Nanobody mutations against an archaeal methyltransferase

The starting design was a nanobody (VHH) modelled against a class I SAM-dependent methyltransferase from a Candidatus Woesearchaeota archaeon, lying across a helical patch and the strands beside it. All structures and binding effects described here were calculated, with nothing measured. Numbering runs sequentially along each chain and follows no antibody scheme.

Target sequence: MTEIKSDSSEYWNNVYSQFHENTPIRDSVWNEEPTYFFVRLIPFLKHNGNKTIMDAGCGDGRNLRPFIESGFDVIGLDMSQYALGICKKLFANRENLKLINSQLESIPLPPKSVDVLICDHALTHIKDVNRVLDNFHVLLKDGGNALIEFTSHFDSTFGQGNKLSPNEFNQKGVYLRYDTPDDIYKMLHKFEILCFTSEHSTDPPHGPGYIRKERHAHHSYFVVARKRKPSTNK

Starting nanobody: QVQLVESGGGLVQPGGRLRLSCAASGFTGNIAFMQWYRQSPGTERELVAAIFMRSGTTDYGDSVKGRFTISRDNAKTTVYLEMNSLKPEDTATYYCSAFSGRRDYWGRGTQVTVSS

The predicted pose of the binder on its target:
């Protein structure tokens, strides 16, 4: 049977290549600063003996640096080889970074391989989000933590483009899903939710790849979800 | 306006106990988590204890595990640090922090001195 290749990989490679071929590497497609919610949790993660962290859908690496600099063994995973090439250039001399070219739906790592998994602005592009969250659960060690962003129904981009369903849209060739808290609780039923908060933020104008010509507001939910430890008595 | 006010610091003998409080006010959104940090002159600020406000899940620095307990009262937006079996090495200024709405907020600190 012939393997079916993802058009999303070609799309994101084109986004990153157009942007970084024509702009300085410091002017990334998204946001040059790491997501502060994840950075602020680094002290908790270090004190619990966590060593291995994966950035699932790492893009051009904006969230990788604080974890690399904090001494974690970091895995950056993305479907775009071009984005990972940028990460390789940015972190060329770092022995504690491993890059994997893969889709979130089929991560080539053994079960219980990571202590912590972060996922930022990637799930909004995934139709089969439950498969991805099942993969995250499998990859985490028992008691491991997933730090996940979900793009909210209150995001400023909600409703733009071609409607596919009440919460799904195609915006200029990009699939987007927007989740409610109820959706998130159902999707995370295998996890213990330690923290559930919302944030709004403003991205600066960016292009040329994934073009946003003006400042725009995002609304997201951020969740800390723990993989339960096995019961020894049941 | 957002405020974090620590209280309960003081002078105590080795082996003694103290209870620190951090009262949070002026927050318009949820507080995701709160932490206690401490710092002695000439040292880096050290994480002492943390609590996720929704779940009540706690974490502790290695030097205080088994001796300190963090707890919360979400009705008052107050977090406590119960400090037992105090040692001279626990002498520091203790700071409360809260994370809400993409921002850190810090209190002014309260002094704890463990000395005979």
């Amino acid at each position: 049977m012939t393997e079916i290749k993802s058009d999303s990989s070609e799309y994101w490679n084109n986004v990153y290549s157009q942007f970084h071929e024509n702009t300085p590497i410091r002017d990334s497609v998204w946001n040059e600063e790491p997501t502060y919610f994840f950075v602020r949790l680094i002290p908790f993660l270090k004190h619990n003996g966590n060593k291995t962290i994966m950035d699932a859908g790492c893009g051009d690496g904006r969230n990788l640096r604080p974890f690399i600099e904090s001494g974690f063994d970091v895995i950056g995973l993305d479907m775009s080889q071009y984005a990972l090439g940028i990460c390789k250039k940015l972190f060329a001399n770092r022995e504690n970074l491993k890059l994997i070219n893969s889709q979130l739906e089929s991560i080539p790592l053994p079960p219980k391989s990571v202590d912590v998994l972060i996922c930022d602005h990637a799930l909004t592009h995934i139709k089969d989000v439950n498969r991805v969250l099942d993969n995250f659960h499998v990859l985490l060690k028992d008691g491991g933590n997933a730090l996940i962003e979900f793009t909210s129904h209150f995001d400023s981009t909600f409703g733009q483009g071609n409607k596919l369903s009440p919460n799904e849209f195609n915006q200029k060739g990009v699939y987007l899903r927007y989740d409610t808290p109820d959706d998130i609780y159902k999707m995370l039923h295998k996890f213990e939710i330690l923290c559930f908060t919302s944030e709004h933020s403003t991205d600066p104008p960016h292009g040329p790849g994934y073009i946003r010509k003006e400042r725009h507001a995002h609304h997201s939910y951020f969740v800390v979800a723990r993989k339960r430890k096995p019961s020894t008595n049941k | 306006q957002v405020q974090l006010v620590e209280s309960g610091g003081g002078l105590v003998q080795p082996g003694g106990r103290l209870r620190l409080s951090c009262a949070a006010s002026g927050f318009t959104g949820n507080i995701a988590f709160m932490q206690w940090y401490r710092q002695s002159p000439g040292t880096e600020r050290e994480l002492v204890a943390a609590i996720f406000m929704r779940s009540g899940t706690t974490d502790y620095g290695d030097s205080v595990k088994g001796r300190f307990t963090i707890s919360r009262d979400n009705a008052k937006t107050t977090v406590y640090l119960e400090m037992n079996s105090l040692k001279p090495e626990d002498t520091a200024t203790y700071y409360c922090s809260a994370f809400s709405g993409r921002r850190d907020y810090w209190g002014r600190g309260t002094q704890v001195t463990v000395s005979s």

On the helical side, the nanobody's Phe33, Gln35, Tyr37, Ser97, Phe99 and Asp104 gathered around target Arg40, while its framework Leu47 rested on target Pro43 and His47. CDR2 spanned the two surfaces, with Phe52 touching both. At the strand's far end, CDR3 Arg102 paired with target Glu199. Every mutation below was made in the nanobody, on the running best.

1. D104I was predicted to diminish binding sharply. In CDR3, Asp104 had formed a salt bridge with target Arg40 and a hydrogen bond to target Tyr36, packing against both. Isoleucine can supply neither polar interaction, which probably explains why the variant had no reliable pose. The starting design remained the running best.

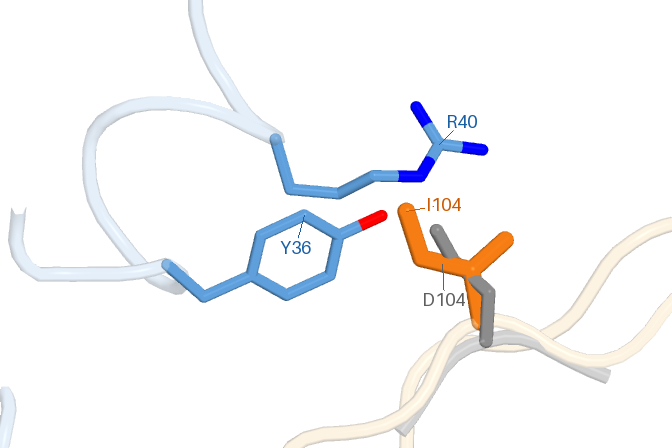
D104I overlaid on the earlier design's pose by Tyr36 and Arg40, with the old side chain gray, the new one orange and target residues blue. The close-ups each come from a single predicted structure, whose polar contacts are dashed; some don't hold up in repeat predictions, and the text doesn't count them.

2. D59S with R102K was expected to enhance affinity, and the pair became the running best. In CDR2, Ser59 kept the aspartate's hydrogen bond to target Asn48 and added packing on target Phe44, where a small neutral group may sit more comfortably than a charge. Lys102 still touched target Glu199, but without the salt bridge or the contact with Ser201. This variant alone could not apportion the credit.

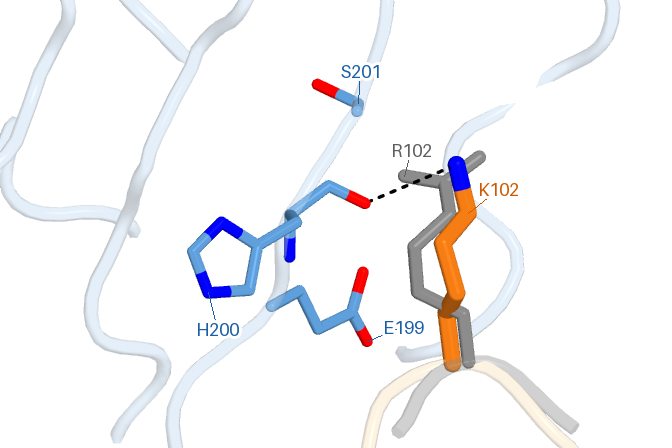
R102K beside target Glu199, His200 and Ser201.

3. T57I was predicted to diminish binding and was dropped. Both threonine and isoleucine packed on target Leu194 from this CDR2 position, so the more hydrophobic side chain found no new partner. Nanobody Arg54 also lost its packing on target Tyr185, perhaps reflecting a small shift of the loop.

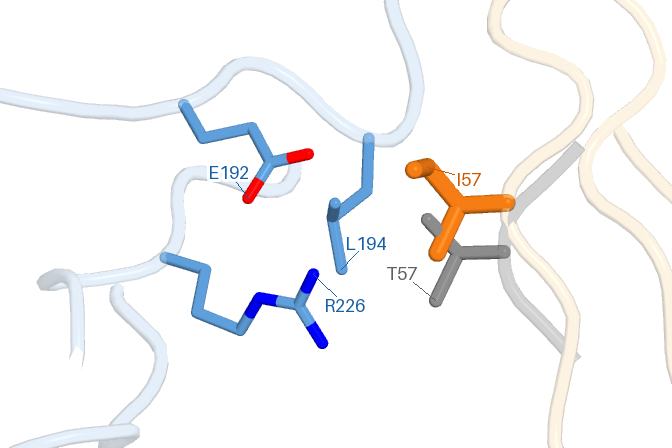
T57I near target Glu192, Leu194 and Arg226.

4. Reduced affinity was expected for S55D, which was not kept. In CDR2, Ser55 had hydrogen-bonded to the backbone of target Leu194. Aspartate retained the packing there and gained a salt bridge with target Arg226, but lost the hydrogen bond and sat near the like charge of target Glu192. Those costs apparently outweighed the new ion pair. Contacts also shifted elsewhere, with nanobody Ala32 leaving target Thr197 and Lys102 leaving target Glu199.

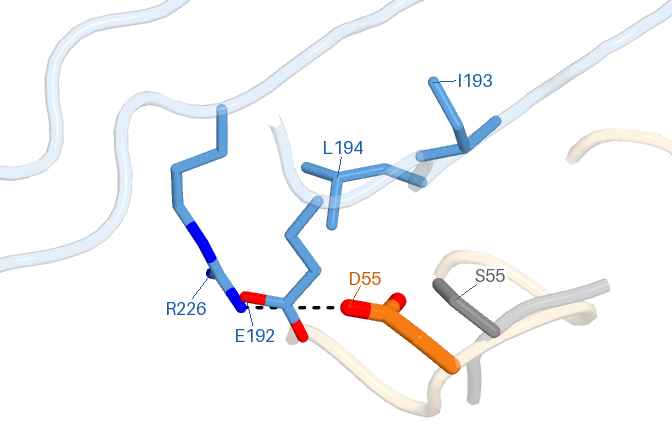
S55D among target Glu192, Ile193, Leu194 and Arg226.

5. A32V was also predicted to diminish binding, leaving the running best unchanged. In CDR1, alanine had packed on target Thr197, and valine reached Phe37 and Cys195 as well. However, nanobody Phe52 lost target Val224, Arg54 lost its packing on target Tyr185, and Ser97 lost its hydrogen bond to target Arg40. The branched side chain may have nudged the surrounding interface apart.

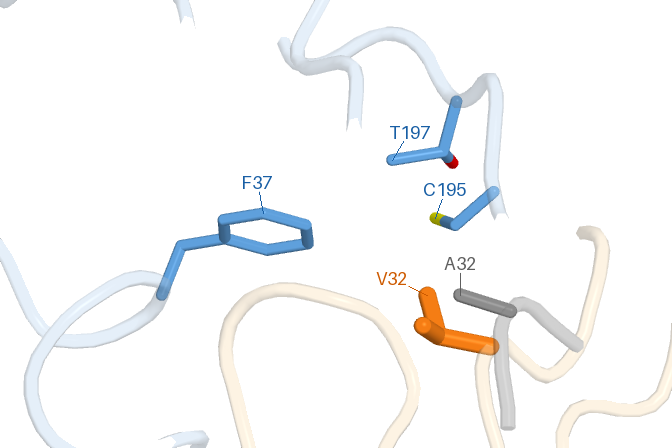
A32V against target Phe37, Cys195 and Thr197.

6. Combining F52Y with S55D was expected to reduce affinity greatly, and neither mutation was retained. Phe52 had occupied a hydrophobic patch of target Leu41, Phe44, Leu194, Cys195 and Val224, with Ser55 bonded to the Leu194 backbone. The variant gave no dependable pose to inspect. S55D had already been unfavorable alone, but the tyrosine's share could not be read from this pair.

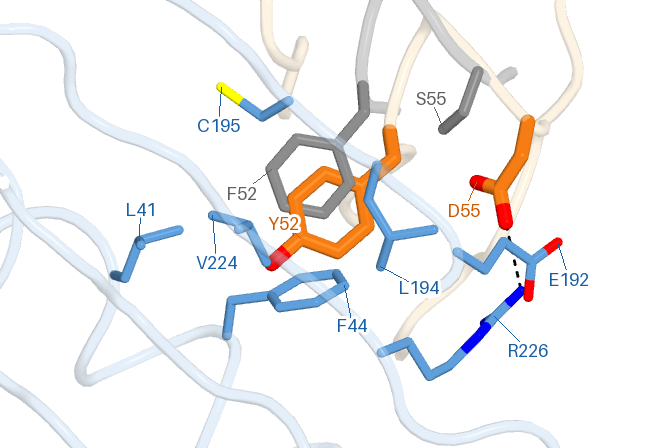
F52Y and S55D with target Leu41, Phe44, Glu192, Leu194, Cys195, Val224 and Arg226.

7. A32S plus K102L was predicted to diminish binding and was set aside. Ser32 only grazed target Cys195 and Thr197, where alanine had packed on Thr197. Leu102 kept contact with target Glu199 and added Phe37 and Phe222. Either a polar group at 32 or a bulky hydrophobe at 102 could have been responsible, since neither was tried separately.

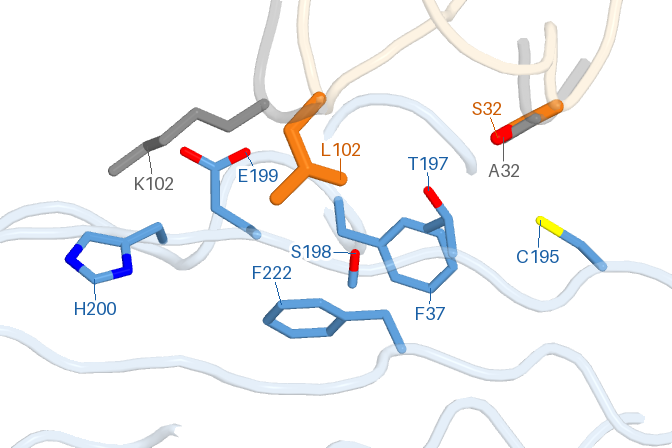
K102L and A32S near target Phe37, Cys195, Thr197, Glu199 and Phe222.

8. S97A with G101S was expected to leave affinity about the same, so the running best stood. Both positions lie in CDR3. Alanine removed Ser97's hydrogen bond to target Arg40, and Ser101 made no lasting contact where glycine had brushed target Ser198 and Glu199. Unless the effects cancelled, that hydrogen bond seemed to contribute little.

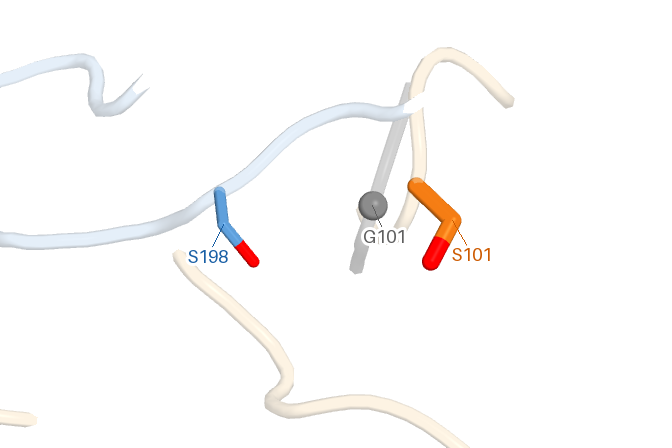
G101S next to target Ser198.

9. For F52Y together with D104W, predicted binding diminished steeply, and the pair was discarded. No trustworthy pose emerged to show how tyrosine met the hydrophobic patch. Tryptophan removed the charge that Asp104 had paired with target Arg40 and added considerable bulk. The resemblance to D104I made position 104 the likelier cause, though it was not isolated here.

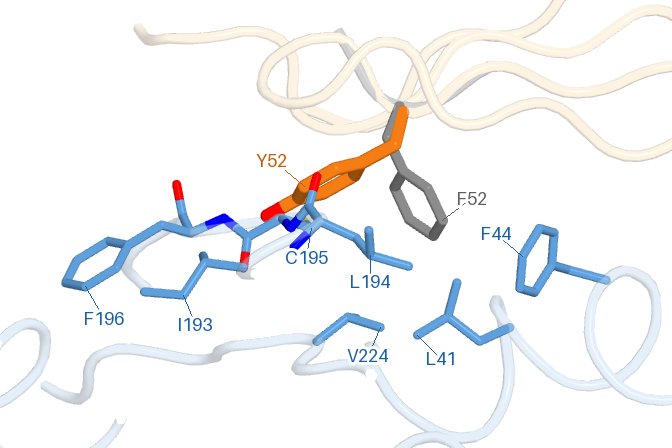
F52Y superimposed on the earlier design's pose, with target Leu41, Phe44, Leu194, Cys195 and Val224.

10. S55R and S59T together were expected to reduce affinity and were not carried forward. Thr59 reproduced serine's packing on target Phe44 and its hydrogen bond to Asn48. Arg55 packed on target Leu194 but, like aspartate before it, lost the backbone hydrogen bond. That shared loss suggested that position 55 was the problem, although the added methyl at 59 could have contributed.

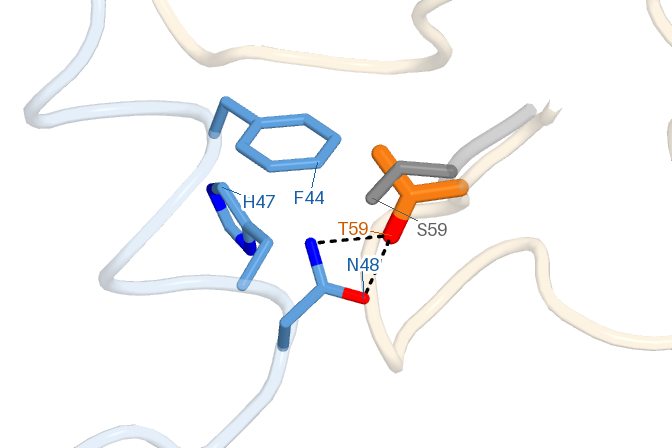
S59T beside target Phe44, His47 and Asn48.

11. F99T was predicted to diminish binding severely and was rejected. The CDR3 phenylalanine had packed against target Tyr36, Phe37 and Arg40, whereas threonine scarcely reached Tyr36 and Arg40. A broad ring suits both aromatic neighbors and the flat face of an arginine. New contacts elsewhere, including nanobody Phe33 on target Phe37, apparently could not replace it.

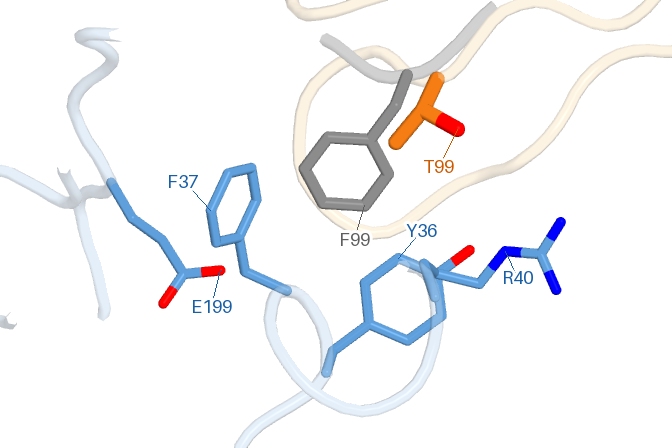
F99T facing target Tyr36, Phe37, Arg40 and Glu199.

12. F52Y alone was predicted to boost binding and became the running best. Tyrosine kept phenylalanine's contacts with target Leu41, Phe44, Leu194, Cys195 and Val224. Nearby, nanobody Ala50 gained packing on Phe44 and Arg54 on Leu194 and Cys195, while Ser97 lost its bond to target Arg40. The hydroxyl had no evident partner, so the benefit may have come from CDR2 settling differently. In hindsight, the losses in variants 6 and 9 probably arose from the accompanying mutations or the combinations.

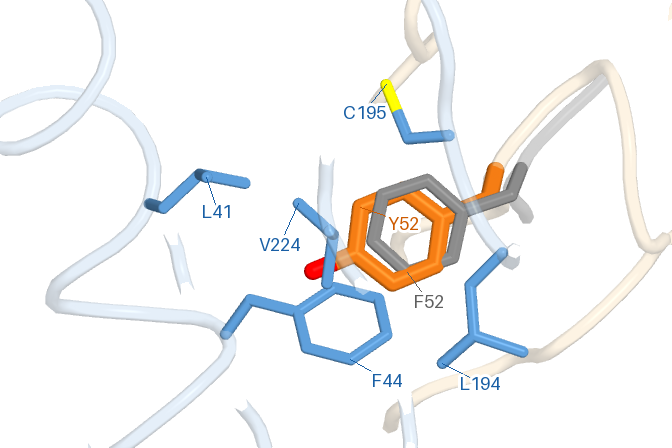
F52Y against target Leu41, Phe44, Leu194, Cys195 and Val224.

13. F33L with Q35K was expected to reduce affinity drastically, so the running best was retained. In CDR1, Phe33 had packed on target Phe37, Arg40 and Leu41, and Gln35 had hydrogen-bonded to Arg40. The variant could not be placed with confidence. Losing the ring and bringing a positive charge toward the arginine were both plausible causes.

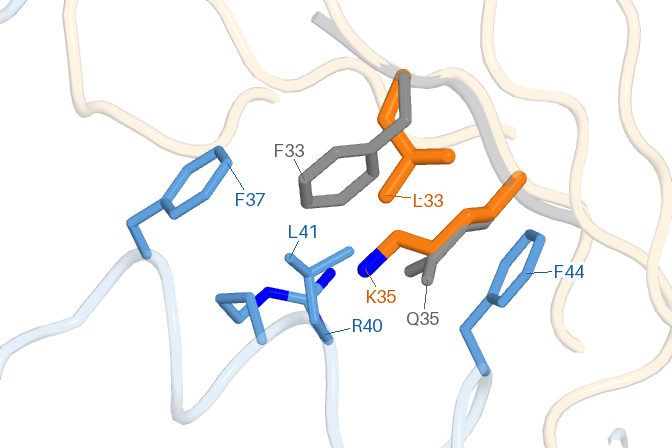
F33L and Q35K laid over the earlier design's pose, near target Phe37, Arg40, Leu41 and Phe44.

14. K102R left predicted binding essentially unchanged and was not adopted. Arginine packed on target Glu199 and Ser201, as lysine did in the running best, and restored the salt bridge with Glu199. That ion pair therefore seemed worth little. It also pointed to D59S as the likelier source of the gain in variant 2, although the background now differed.

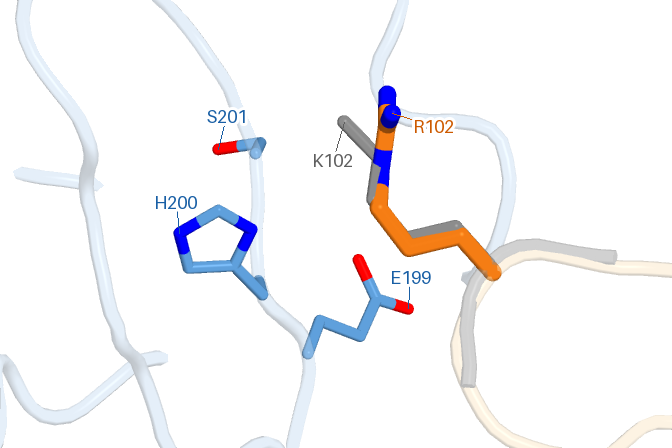
K102R alongside target Glu199, His200 and Ser201.

15. A large reduction in affinity was expected from A50P with D104W, and both were dropped. Ala50 had packed on target Phe44 from the base of CDR2, while Asp104 had engaged target Tyr36 and Arg40. As with every replacement of Asp104, no credible pose was found. The missing salt bridge may have been enough, though proline could also have distorted the nanobody's backbone.

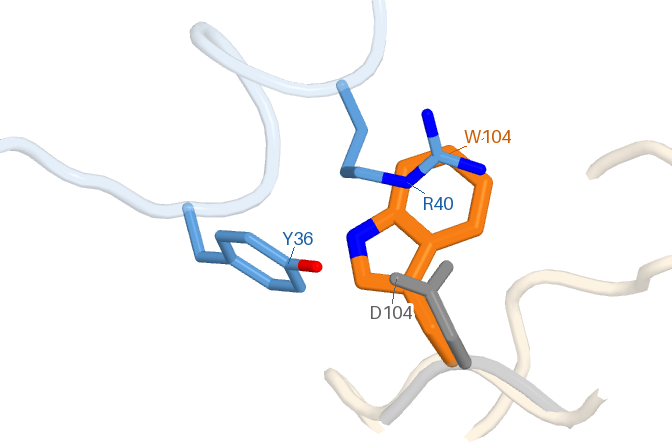
D104W placed on the earlier design's pose, by target Tyr36 and Arg40.

16. Y52L with K102P was predicted to boost binding greatly and became the running best. Leu52 retained target Phe44 and Leu194 but gave up Leu41, Cys195 and Val224. Pro102 only brushed target Tyr36, Glu199 and His200, where lysine had packed on Glu199 and Ser201. Elsewhere, nanobody Gln35 and Ser59 gained hydrogen bonds to the backbones of target Arg40 and Phe44 respectively, Thr57 gained packing on Phe44, and Asp104 lost its bond to Tyr36. Leucine may have let the nanobody sit closer to the helix, and proline may have stiffened CDR3, but their effects were not separated.

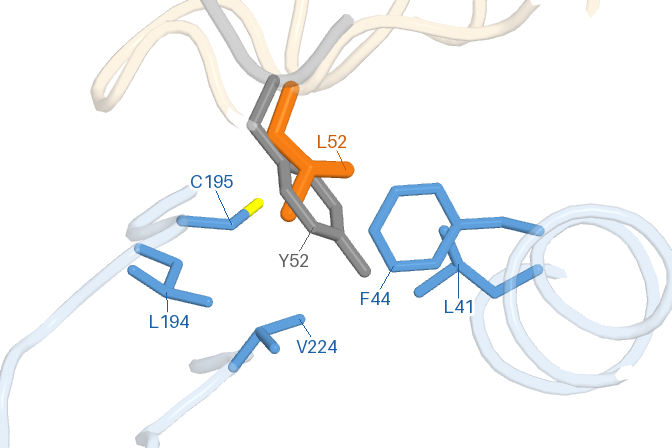
Y52L with target Leu41, Phe44, Leu194, Cys195 and Val224.

17. L52V with P102D was expected to reduce affinity heavily and was not kept. No convincing pose remained. Valine may have been too short to bridge target Phe44 and Leu194 as leucine had, while aspartate removed proline's rigidity and risked repulsion from target Glu199. Either change, or both, could account for the result.

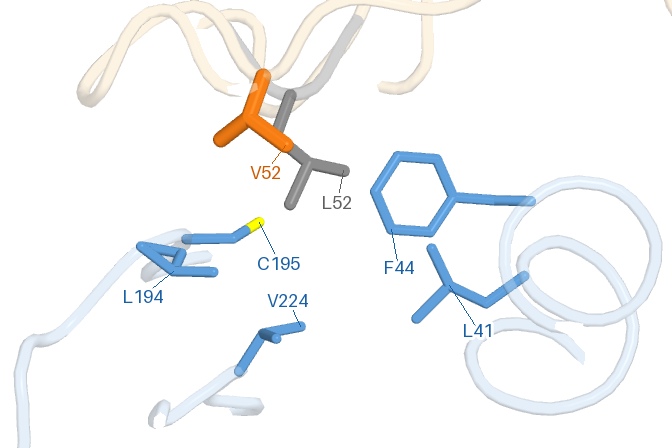
L52V by target Leu41, Phe44, Leu194, Cys195 and Val224.

The best design overall was variant 16, carrying F52L, D59S and R102P relative to the start. Its modelled interface was confident, and its predicted binding was far stronger than the starting design's.

Final nanobody: QVQLVESGGGLVQPGGRLRLSCAASGFTGNIAFMQWYRQSPGTERELVAAILMRSGTTSYGDSVKGRFTISRDNAKTTVYLEMNSLKPEDTATYYCSAFSGPRDYWGRGTQVTVSS

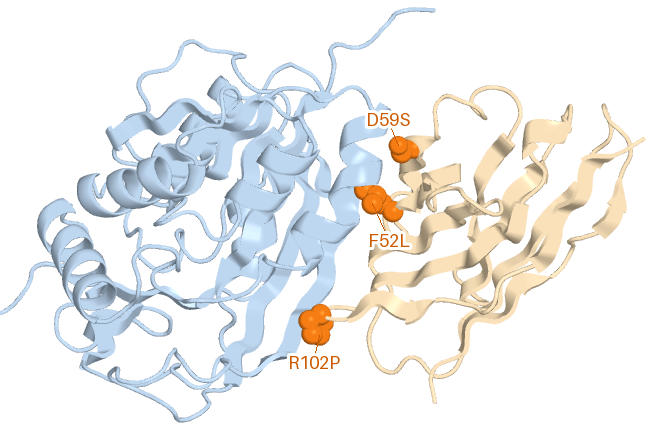
The whole final complex, with the target pale blue, the nanobody pale orange and side chains that differ from the start as orange spheres.

Against this target, the predictions favored surrounding Arg40 with an acid and aromatic rings. Nanobody Asp104 and Phe99 had the clearest support, since replacing either alone was very costly. Phe33 and Gln35 also served this patch, though they were only changed together.

Across target Phe44 and Leu194, the predictions favored a substantial hydrophobic side chain at nanobody position 52, with leucine in the best design, and small neutral neighbors. Ser55 bonded to the Leu194 backbone, Thr57 packed on both residues, and Ser59 reached Phe44 and Asn48. Alanine suited position 32 against target Thr197. Position 102 did not appear to need a positive charge, and proline there accompanied the largest gain.

The predictions argued against removing the acid at 104 or the ring at 99, putting a charge at 55, and using valine at 32 or isoleucine at 57. Lysine at 35, proline at 50, valine at 52 and aspartate at 102 were suspect, but each appeared only in a pair. Extra contacts or salt bridges at a mutated position were a poor guide on their own to predicted affinity.